Shaping a minibinder against the RelE toxin

The starting design is a 90-residue minibinder that lays its second helix across strands and loops of its target, the bacterial addiction module toxin RelE.

Target sequence: MESTFDNSEKESFKYEYVELENGNIPFIKFLDSLSIIEKAEIIAAIDELLNWLNKNEIPPQNISKHLMNGIFELRVKHFNRITRSFYFYSIGKIIIFTHGFIKKTNKIDRKEIEKAIRYKNIYLKRIHNEN

Starting design: MSEEEKKSQKEFLEFARKFIEQLREDLKDVPDDEREDTVEHYVNRFFHFVGRFYAENPELFDEEFIEELLPLYIEMKSFGDEFSDDDDEQ

Structure prediction before any mutation:
Amino acid sequence: MESTFDNSEKESFKYEYVELENGNIPFIKFLDSLSIIEKAEIIAAIDELLNWLNKNEIPPQNISKHLMNGIFELRVKHFNRITRSFYFYSIGKIIIFTHGFIKKTNKIDRKEIEKAIRYKNIYLKRIHNEN
Amino acid sequence: MSEEEKKSQKEFLEFARKFIEQLREDLKDVPDDEREDTVEHYVNRFFHFVGRFYAENPELFDEEFIEELLPLYIEMKSFGDEFSDDDDEQ
Repeated sequence: MESTFDNSEKESFKYEYVELENGNIPFIKFLDSLSIIEKAEIIAAIDELLNWLNKNEIPPQNISKHLMNGIFELRVKHFNRITRSFYFYSIGKIIIFTHGFIKKTNKIDRKEIEKAIRYKNIYLKRIHNEN
Repeated sequence: MSEEEKKSQKEFLEFARKFIEQLREDLKDVPDDEREDTVEHYVNRFFHFVGRFYAENPELFDEEFIEELLPLYIEMKSFGDEFSDDDDEQ
């Protein structure tokens, strides 16, 4: 029995990062500040998130949660701490990571959300100007 | 705009309206101690649905569609704000 392949399928979701005007990429700087294992765990969690999106399914709330203003978090539990990475949806089946940080308390960190919104606006202004 | 694109806009708006109606109906029967979790479940799913629809269909977000979506978006945001995790004012 022969199988056939259909190459007309839509592209899969991808992820990218916000790059600031000075060339800094806050999410990369965050990842580089972590252990090799923790970085790998976050990358694996991003791949899992993309798998949910590519199946047309909503990721479980304990993995990804909407915070406000279109900012979502990816939560990753490591051996002895929790990291949070903030992202938003963008044109072209892409999610854009603004930055990440280590969760220090159970309280919502409003400064981090405000930073994500600022970075989202920088990204949106950039793609608008590039046409 | 094509007839297929207008159909897609209409279908998403009908989905969004029904989604909010379902939340309101579920809240009538949910115990008080499960109310916050129920709202968070719906709010999270709604904003994922909107974000994905935008990422996949940015051309459908014309002014008329945005005008119809905006009240629904605001209502879901209002539900989420009621139960936001901030006993400490921000």

All structures and changes in binding described here are computed predictions, not measurements.

Along that helix, binder Glu40 and Asn44 make polar contacts, Phe47, His48 and Phe49 cover a patch around target Ile58, His66 and Phe72, and binder residues from Arg52 to Pro58 meet the region around target Phe13, Asn56 and Ile91. An acidic tail lies near target Lys107. Each variant carries substitutions in the binder and is compared with the working design, the best so far, from which it is made.

1. Does Glu40Asp + Asn44Gln + Arg52Ser + Asp85Val leave affinity intact? Glu40 bonds to target Gln61 and Lys65, Asn44 to the backbone of target His66, and Arg52 to target Leu53, Asn56 and Glu57; Asp85 grazes target Ile108. No, predicted affinity drops sharply. The variant has no reliable placement on RelE, perhaps because several hydrogen bonds are disturbed at once.

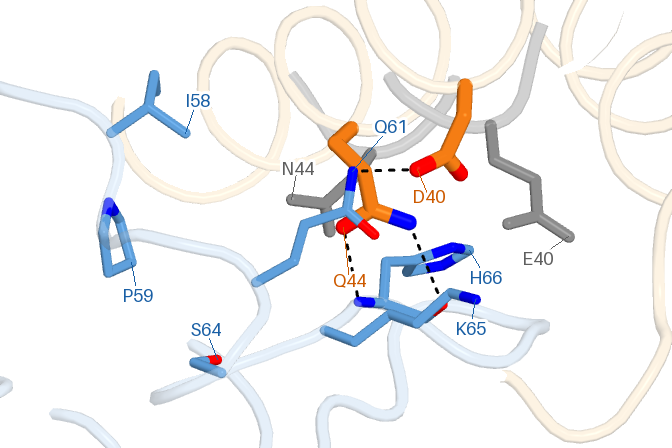
Asn44Gln and Glu40Asp near target Gln61, Lys65 and His66, with old side chains gray, new ones orange and target residues blue. These views use one predicted model apiece and draw its polar contacts as dashes; a bond that most other predictions lack is treated as absent in the text.

2. Is it true that Asn44Tyr + Gly51Gln + Tyr54Trp + Asp86Glu binds about as well as the working design? Asn44 meets target Gln61 and His66, Tyr54 rests on target Ile91, and Gly51 and Asp86 skim target Tyr89 and Arg110, respectively. False; it is predicted to bind worse. Its position is uncertain, and three larger side chains on the binding helix may crowd the interface.

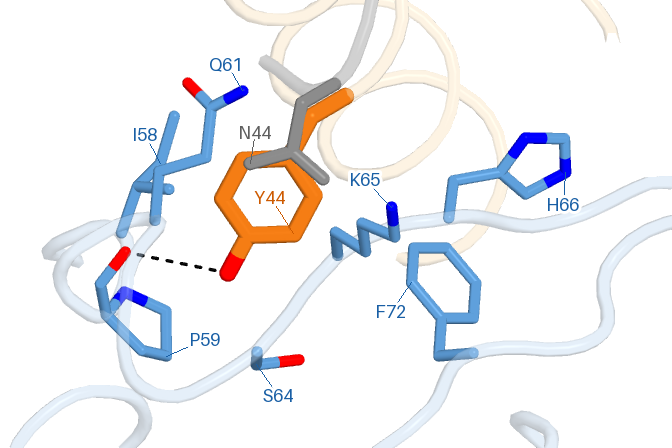
Asn44Tyr beside target Gln61, Ser64 and His66.

3. How would Arg52Phe + Tyr73Val + Asp86Asn change engagement? Arg52 hydrogen-bonds around target Asn56, while Tyr73 only brushes target Asn69 and Gly70, and Asp86 target Arg110. Modelled engagement weakens, and no dependable complex emerges. A rigid ring may fit poorly where arginine's flexible chain lay, though that substitution is not tested alone.

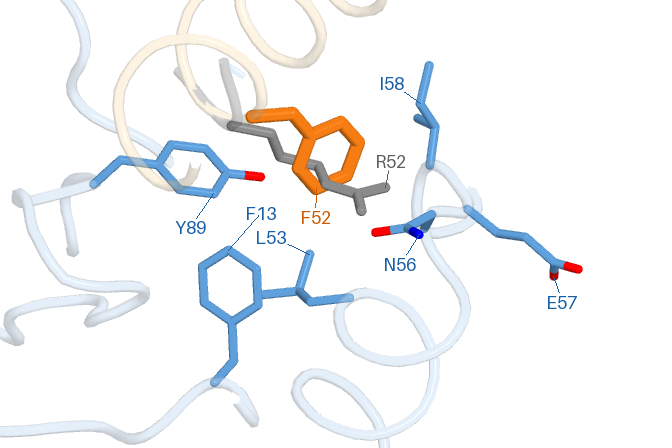
Arg52Phe with target Leu53, Asn56 and Glu57.

4. How would you rate Phe47Ile + Arg52Leu? Phe47 lies against target His66 and Phe72, and Arg52 against target Leu53 and Asn56. Very harmful to binding, by prediction. The binder cannot be placed with confidence; the loss of an aromatic contact, an awkward branched chain at 52, or both could be responsible.

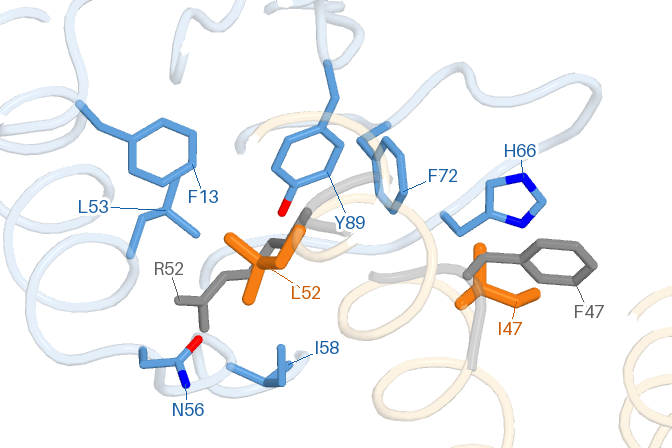
Arg52Leu and Phe47Ile with target Leu53, Asn56, His66 and Phe72.

5. What happens with Glu40Asp + Ala55Ile + Asp86Leu? Glu40 pairs with target Lys65, and Asp86 grazes target Arg110. Ala55 nestles against target Phe13 and Tyr89, its backbone hydrogen-bonded to those of target Gly92 and Lys93. Predicted binding gets much weaker, with no clear docking arrangement. Backbone bonds need a close approach, which isoleucine's bulk plausibly prevents.

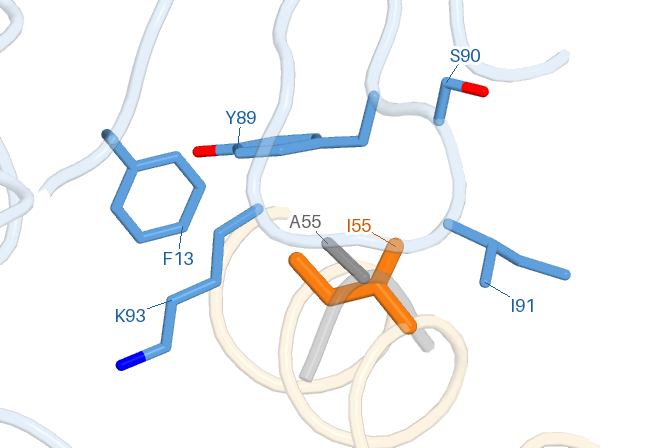
Ala55Ile among target Phe13, Tyr89 and Lys93.

6. Does affinity survive Ala55Gln + Glu56Leu + Pro58Trp? Ala55 and Glu56 share target Phe13 and Lys93, and Pro58 leans on target Ile91. No, computed affinity drops. The geometry is unresolved, but this closely fitted end of the helix may lack room for larger residues.

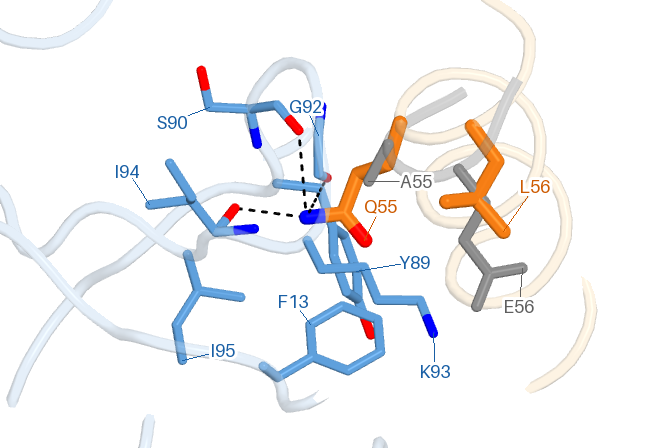
Ala55Gln and Glu56Leu near target Phe13, Tyr89 and Lys93.

7. Asp86Glu + Asp88Asn and the working design bind about equally: true or false? Asp86 skims target Arg110, and Asp88 rests against target Lys107. True, the predictions are about equal, and the working design stays. Glu86 finds no lasting partner and Asn88 just reaches target Arg110, suggesting that the old contacts contribute little.

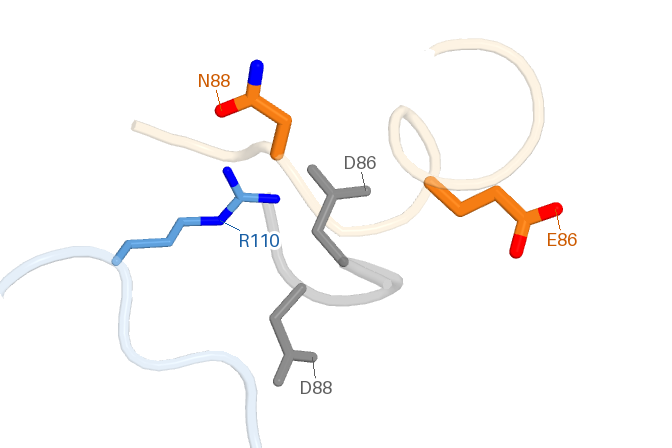
Asp86Glu and Asp88Asn near target Arg110, with the old binder laid onto the new pose.

8. How would Glu40Tyr + Phe47Leu + Pro58Phe alter engagement? Glu40 forms a salt bridge with target Lys65, Phe47 meets target His66 and Phe72, and Pro58 touches target Ile91. Predicted engagement weakens greatly. No trustworthy structure results, and with the helix altered in three separate places, the missing ring at 47 is only one possible cause.

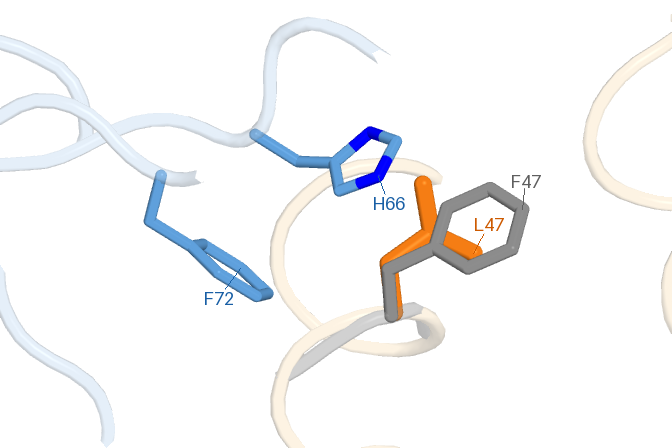
Phe47Leu beside target His66 and Phe72.

9. How does Glu40Ala + Phe47His + Tyr73Ala + Asp88Asn rate? Glu40 contacts target Gln61 and Lys65, Phe47 target His66 and Phe72, and Asp88 target Lys107; Tyr73 brushes target Asn69 and Gly70. Harmful, most likely, since computed binding falls. The placement is doubtful. Histidine keeps a ring at 47 but may be too polar to stand in for phenylalanine.

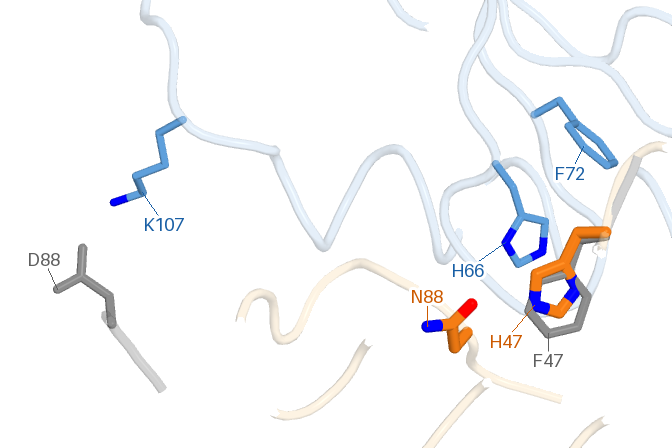
Phe47His and Asp88Asn with target His66, Phe72 and Lys107.

10. What if we go with Glu40Arg + Ala55Lys + Asp86Glu + Gln90Ile? Glu40 pairs with target Lys65, Ala55 sits against target Phe13 and Tyr89, Asp86 grazes target Arg110, and Gln90 has no regular partner. Binding is expected to get far weaker, and no convincing complex forms. Lysine may be too long for position 55, and both new positive charges would lie near target lysines.

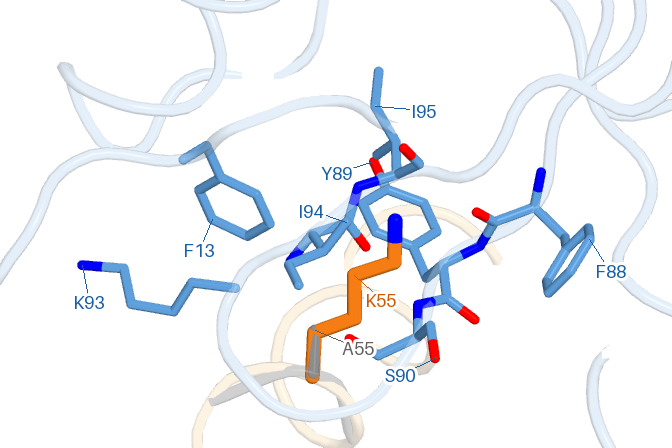
Ala55Lys near target Phe13, Tyr89 and Lys93, with the variant laid onto the earlier design's pose.

11. Does Ser8Ala + His41Glu + Arg52Met leave affinity unchanged? Ser8 has no lasting contact, His41 skims target Gln61, and Arg52 hydrogen-bonds to target Leu53, Asn56 and Glu57. No, predicted affinity actually increases, and this becomes the working design. Met52 gives up those bonds but fits against target Leu53, Asn56 and now Tyr89, while contacts at 8 and 41 stay as they were. A flexible, unbranched, nonpolar chain probably suits this site, although the three substitutions share the credit.

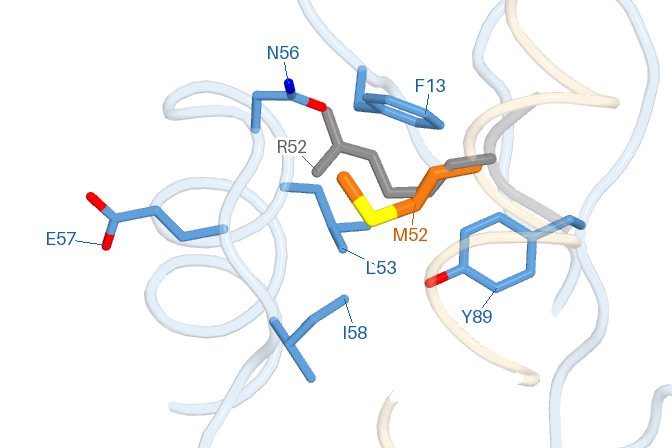
Arg52Met among target Leu53, Asn56 and Tyr89.

12. Is it true that Arg35Tyr + Glu40Asp binds about as well as the working design? Arg35 makes no consistent contact, and Glu40 has its salt bridge to target Lys65. False; the variant is predicted to bind better, and both substitutions are carried forward. Tyr35 has no stable partner either, and Asp40 only grazes target Gln61 and Lys65. The contacts do not explain the gain, but the salt bridge appears dispensable.

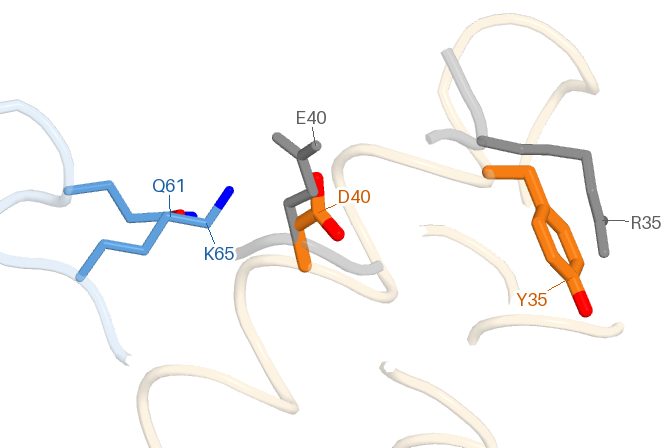
Glu40Asp and Arg35Tyr with target Gln61 and Lys65.

13. What would Asp40Phe + Glu41Asp + Glu56Tyr + Lys77Arg do to engagement? Asp40 and Glu41 lightly touch target Gln61, and Lys77 target Asn69. Glu56 rests on target Phe13 and forms a salt bridge with target Lys93. Modelled engagement weakens severely, leaving the binder's position unclear. Losing the charge pair at 56 is one plausible reason, and added bulk at 40 another.

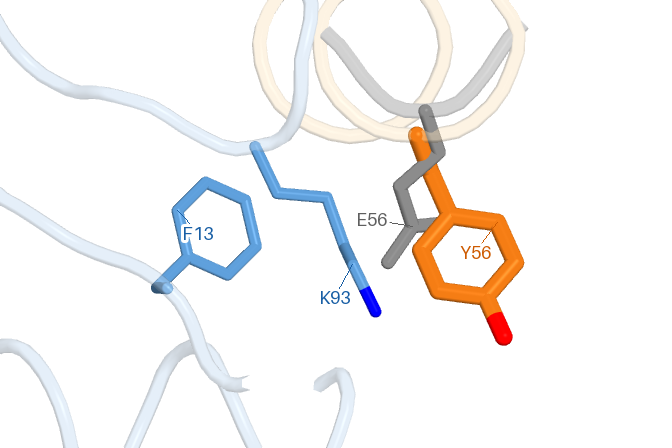
Glu56Tyr beside target Phe13 and Lys93.

14. How would you judge Glu36Ala + Phe47Ala + Phe49Leu? Glu36 has no regular partner, Phe47 covers target His66 and Phe72, and Phe49 meets target Ile58. Harmful to binding, according to the prediction. Ala47 and Leu49 keep the same partners, while binder Glu56 loses touch with target Phe13. The smaller side chains presumably bury less surface than the rings do.

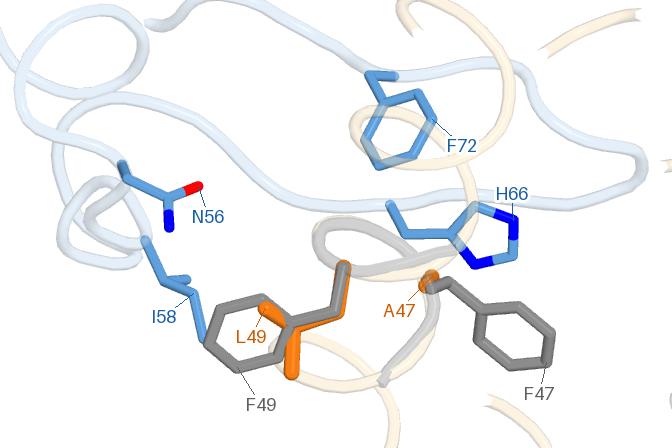
Phe47Ala and Phe49Leu with target Ile58, His66 and Phe72.

15. What happens to binding with Asp86Arg + Asp88Pro? Asp86 now brushes target Lys107, Ile108 and Arg110, and Asp88 has no persistent contact. Nothing really; predicted binding is roughly unchanged, and the variant is not kept. Neither new residue settles on RelE, so these acidic side chains seem to add little here.

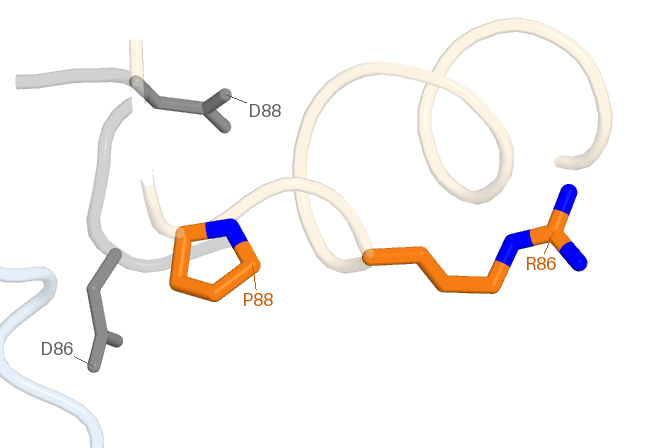
Asp88Pro and Asp86Arg, with the old binder laid onto the new pose and no target residue near enough to draw.

16. Is affinity preserved by Arg45Lys + Ala55Gly + Glu56Thr? Arg45 lies on target Ile58, Ala55 on target Phe13 and Tyr89, and Glu56 on target Phe13 and Lys93. No, computed affinity falls steeply. Lys45 keeps its partner, and Gly55 keeps the backbone bonds but loses alanine's packing. Thr56 touches target Asn7 instead of its former partners. The missing methyl group and the lost salt bridge to target Lys93 may both matter.

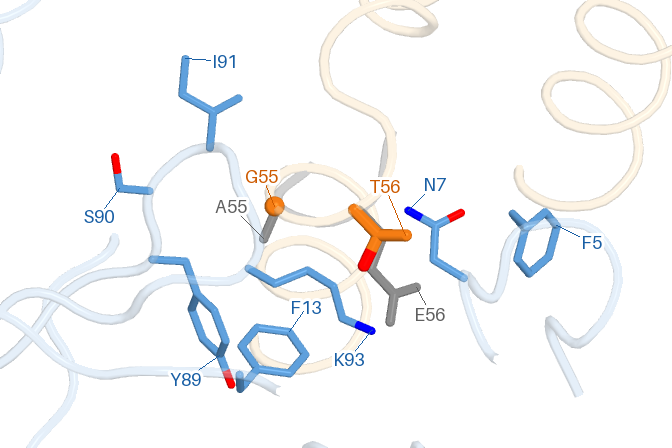
Ala55Gly and Glu56Thr near target Asn7, Phe13, Tyr89 and Lys93.

17. Met52Glu + Ala55Asp matches the working design: true or false? Met52 contacts target Leu53, Asn56 and Tyr89, and Ala55 sits against target Phe13 and Tyr89. False; it is predicted to bind far worse. No reliable arrangement is found, probably because burying negative charges against largely nonpolar surfaces is costly.

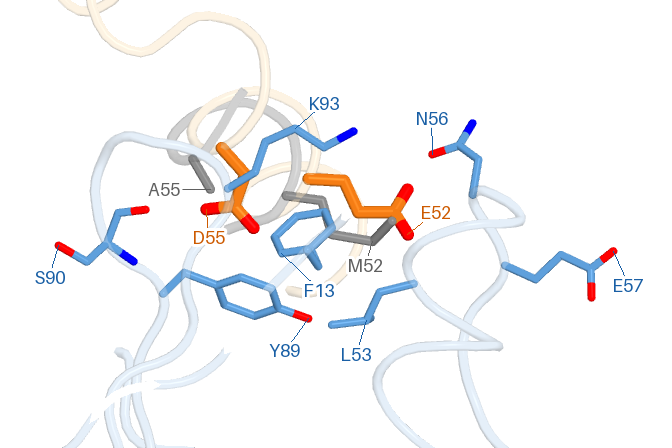
Ala55Asp and Met52Glu near target Phe13, Leu53 and Tyr89, with the variant laid onto the earlier design's pose.

18. How would Pro58Gly + Asp85Gly + Asp86Ile + Glu89Ser change engagement? Pro58 leans on target Ile91, Asp85 and Asp86 skim the stretch around target Ile108, and Glu89 has no lasting contact. Predicted engagement strengthens, and the variant becomes the working design. Ile86 lies against target Met68 and Arg110. Gly85 makes a backbone hydrogen bond with target Ile108, binder Asp87 does so with target Ile108 and Arg110, and binder Asp88 gains a salt bridge to that arginine. Ser89 stays free, Gly58 only grazes target Ile91, and binder Glu56 leaves target Phe13. Anchoring the tail apparently outweighs those losses, with glycine perhaps lending the flexibility to dock.

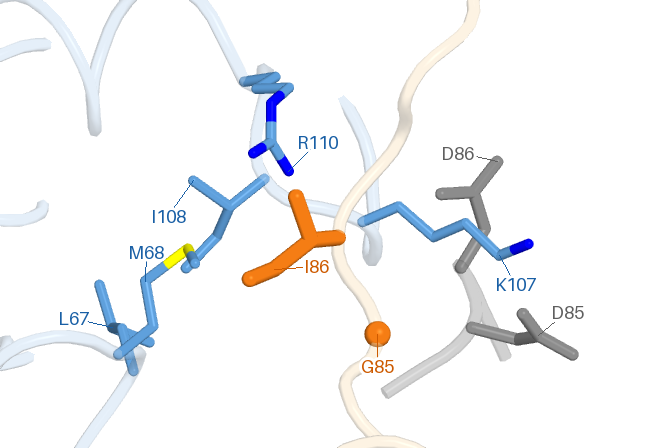
Asp86Ile and Asp85Gly near target Met68, Ile108 and Arg110, with the old binder laid onto the new pose.

This last variant is the best overall, with a confidently modelled interface and far better predicted binding than the start. It carries Ser8Ala + Arg35Tyr + Glu40Asp + His41Glu + Arg52Met + Pro58Gly + Asp85Gly + Asp86Ile + Glu89Ser.

Final design: MSEEEKKAQKEFLEFARKFIEQLREDLKDVPDDEYEDTVDEYVNRFFHFVGMFYAENGELFDEEFIEELLPLYIEMKSFGDEFSGIDDSQ

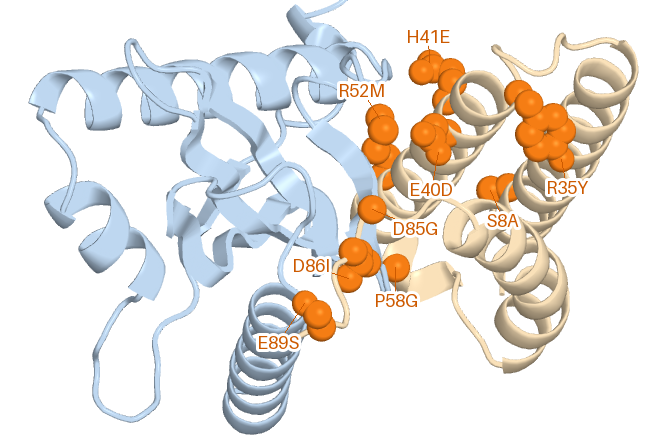
The whole final complex, with the target pale blue, the binder pale orange and side chains that differ from the start as orange spheres.

What, then, does RelE want from a binder? Because substitutions always come in groups here, each preference is an inference. The predictions favor a helix with an aromatic center: Phe47 against target His66 and Phe72, Phe49 on target Ile58, and the unvaried His48 hydrogen-bonded to target Tyr89. Nearby, the short, polar Asn44 bonds to the target backbone. Farther along, they favor a flexible, nonpolar methionine at 52, an alanine at 55 that packs while letting the backbones meet, and a glutamate at 56 to pair with target Lys93.

In the binder's tail, they favor Gly85 and a hydrophobic Ile86 facing target Met68, with backbone bonds to target Ile108 and Arg110 and binder Asp88 paired with that arginine. They disfavor replacing Phe47, making position 55 larger, smaller or charged, giving up the acid at 56, and putting a short, branched, aromatic or acidic side chain at 52.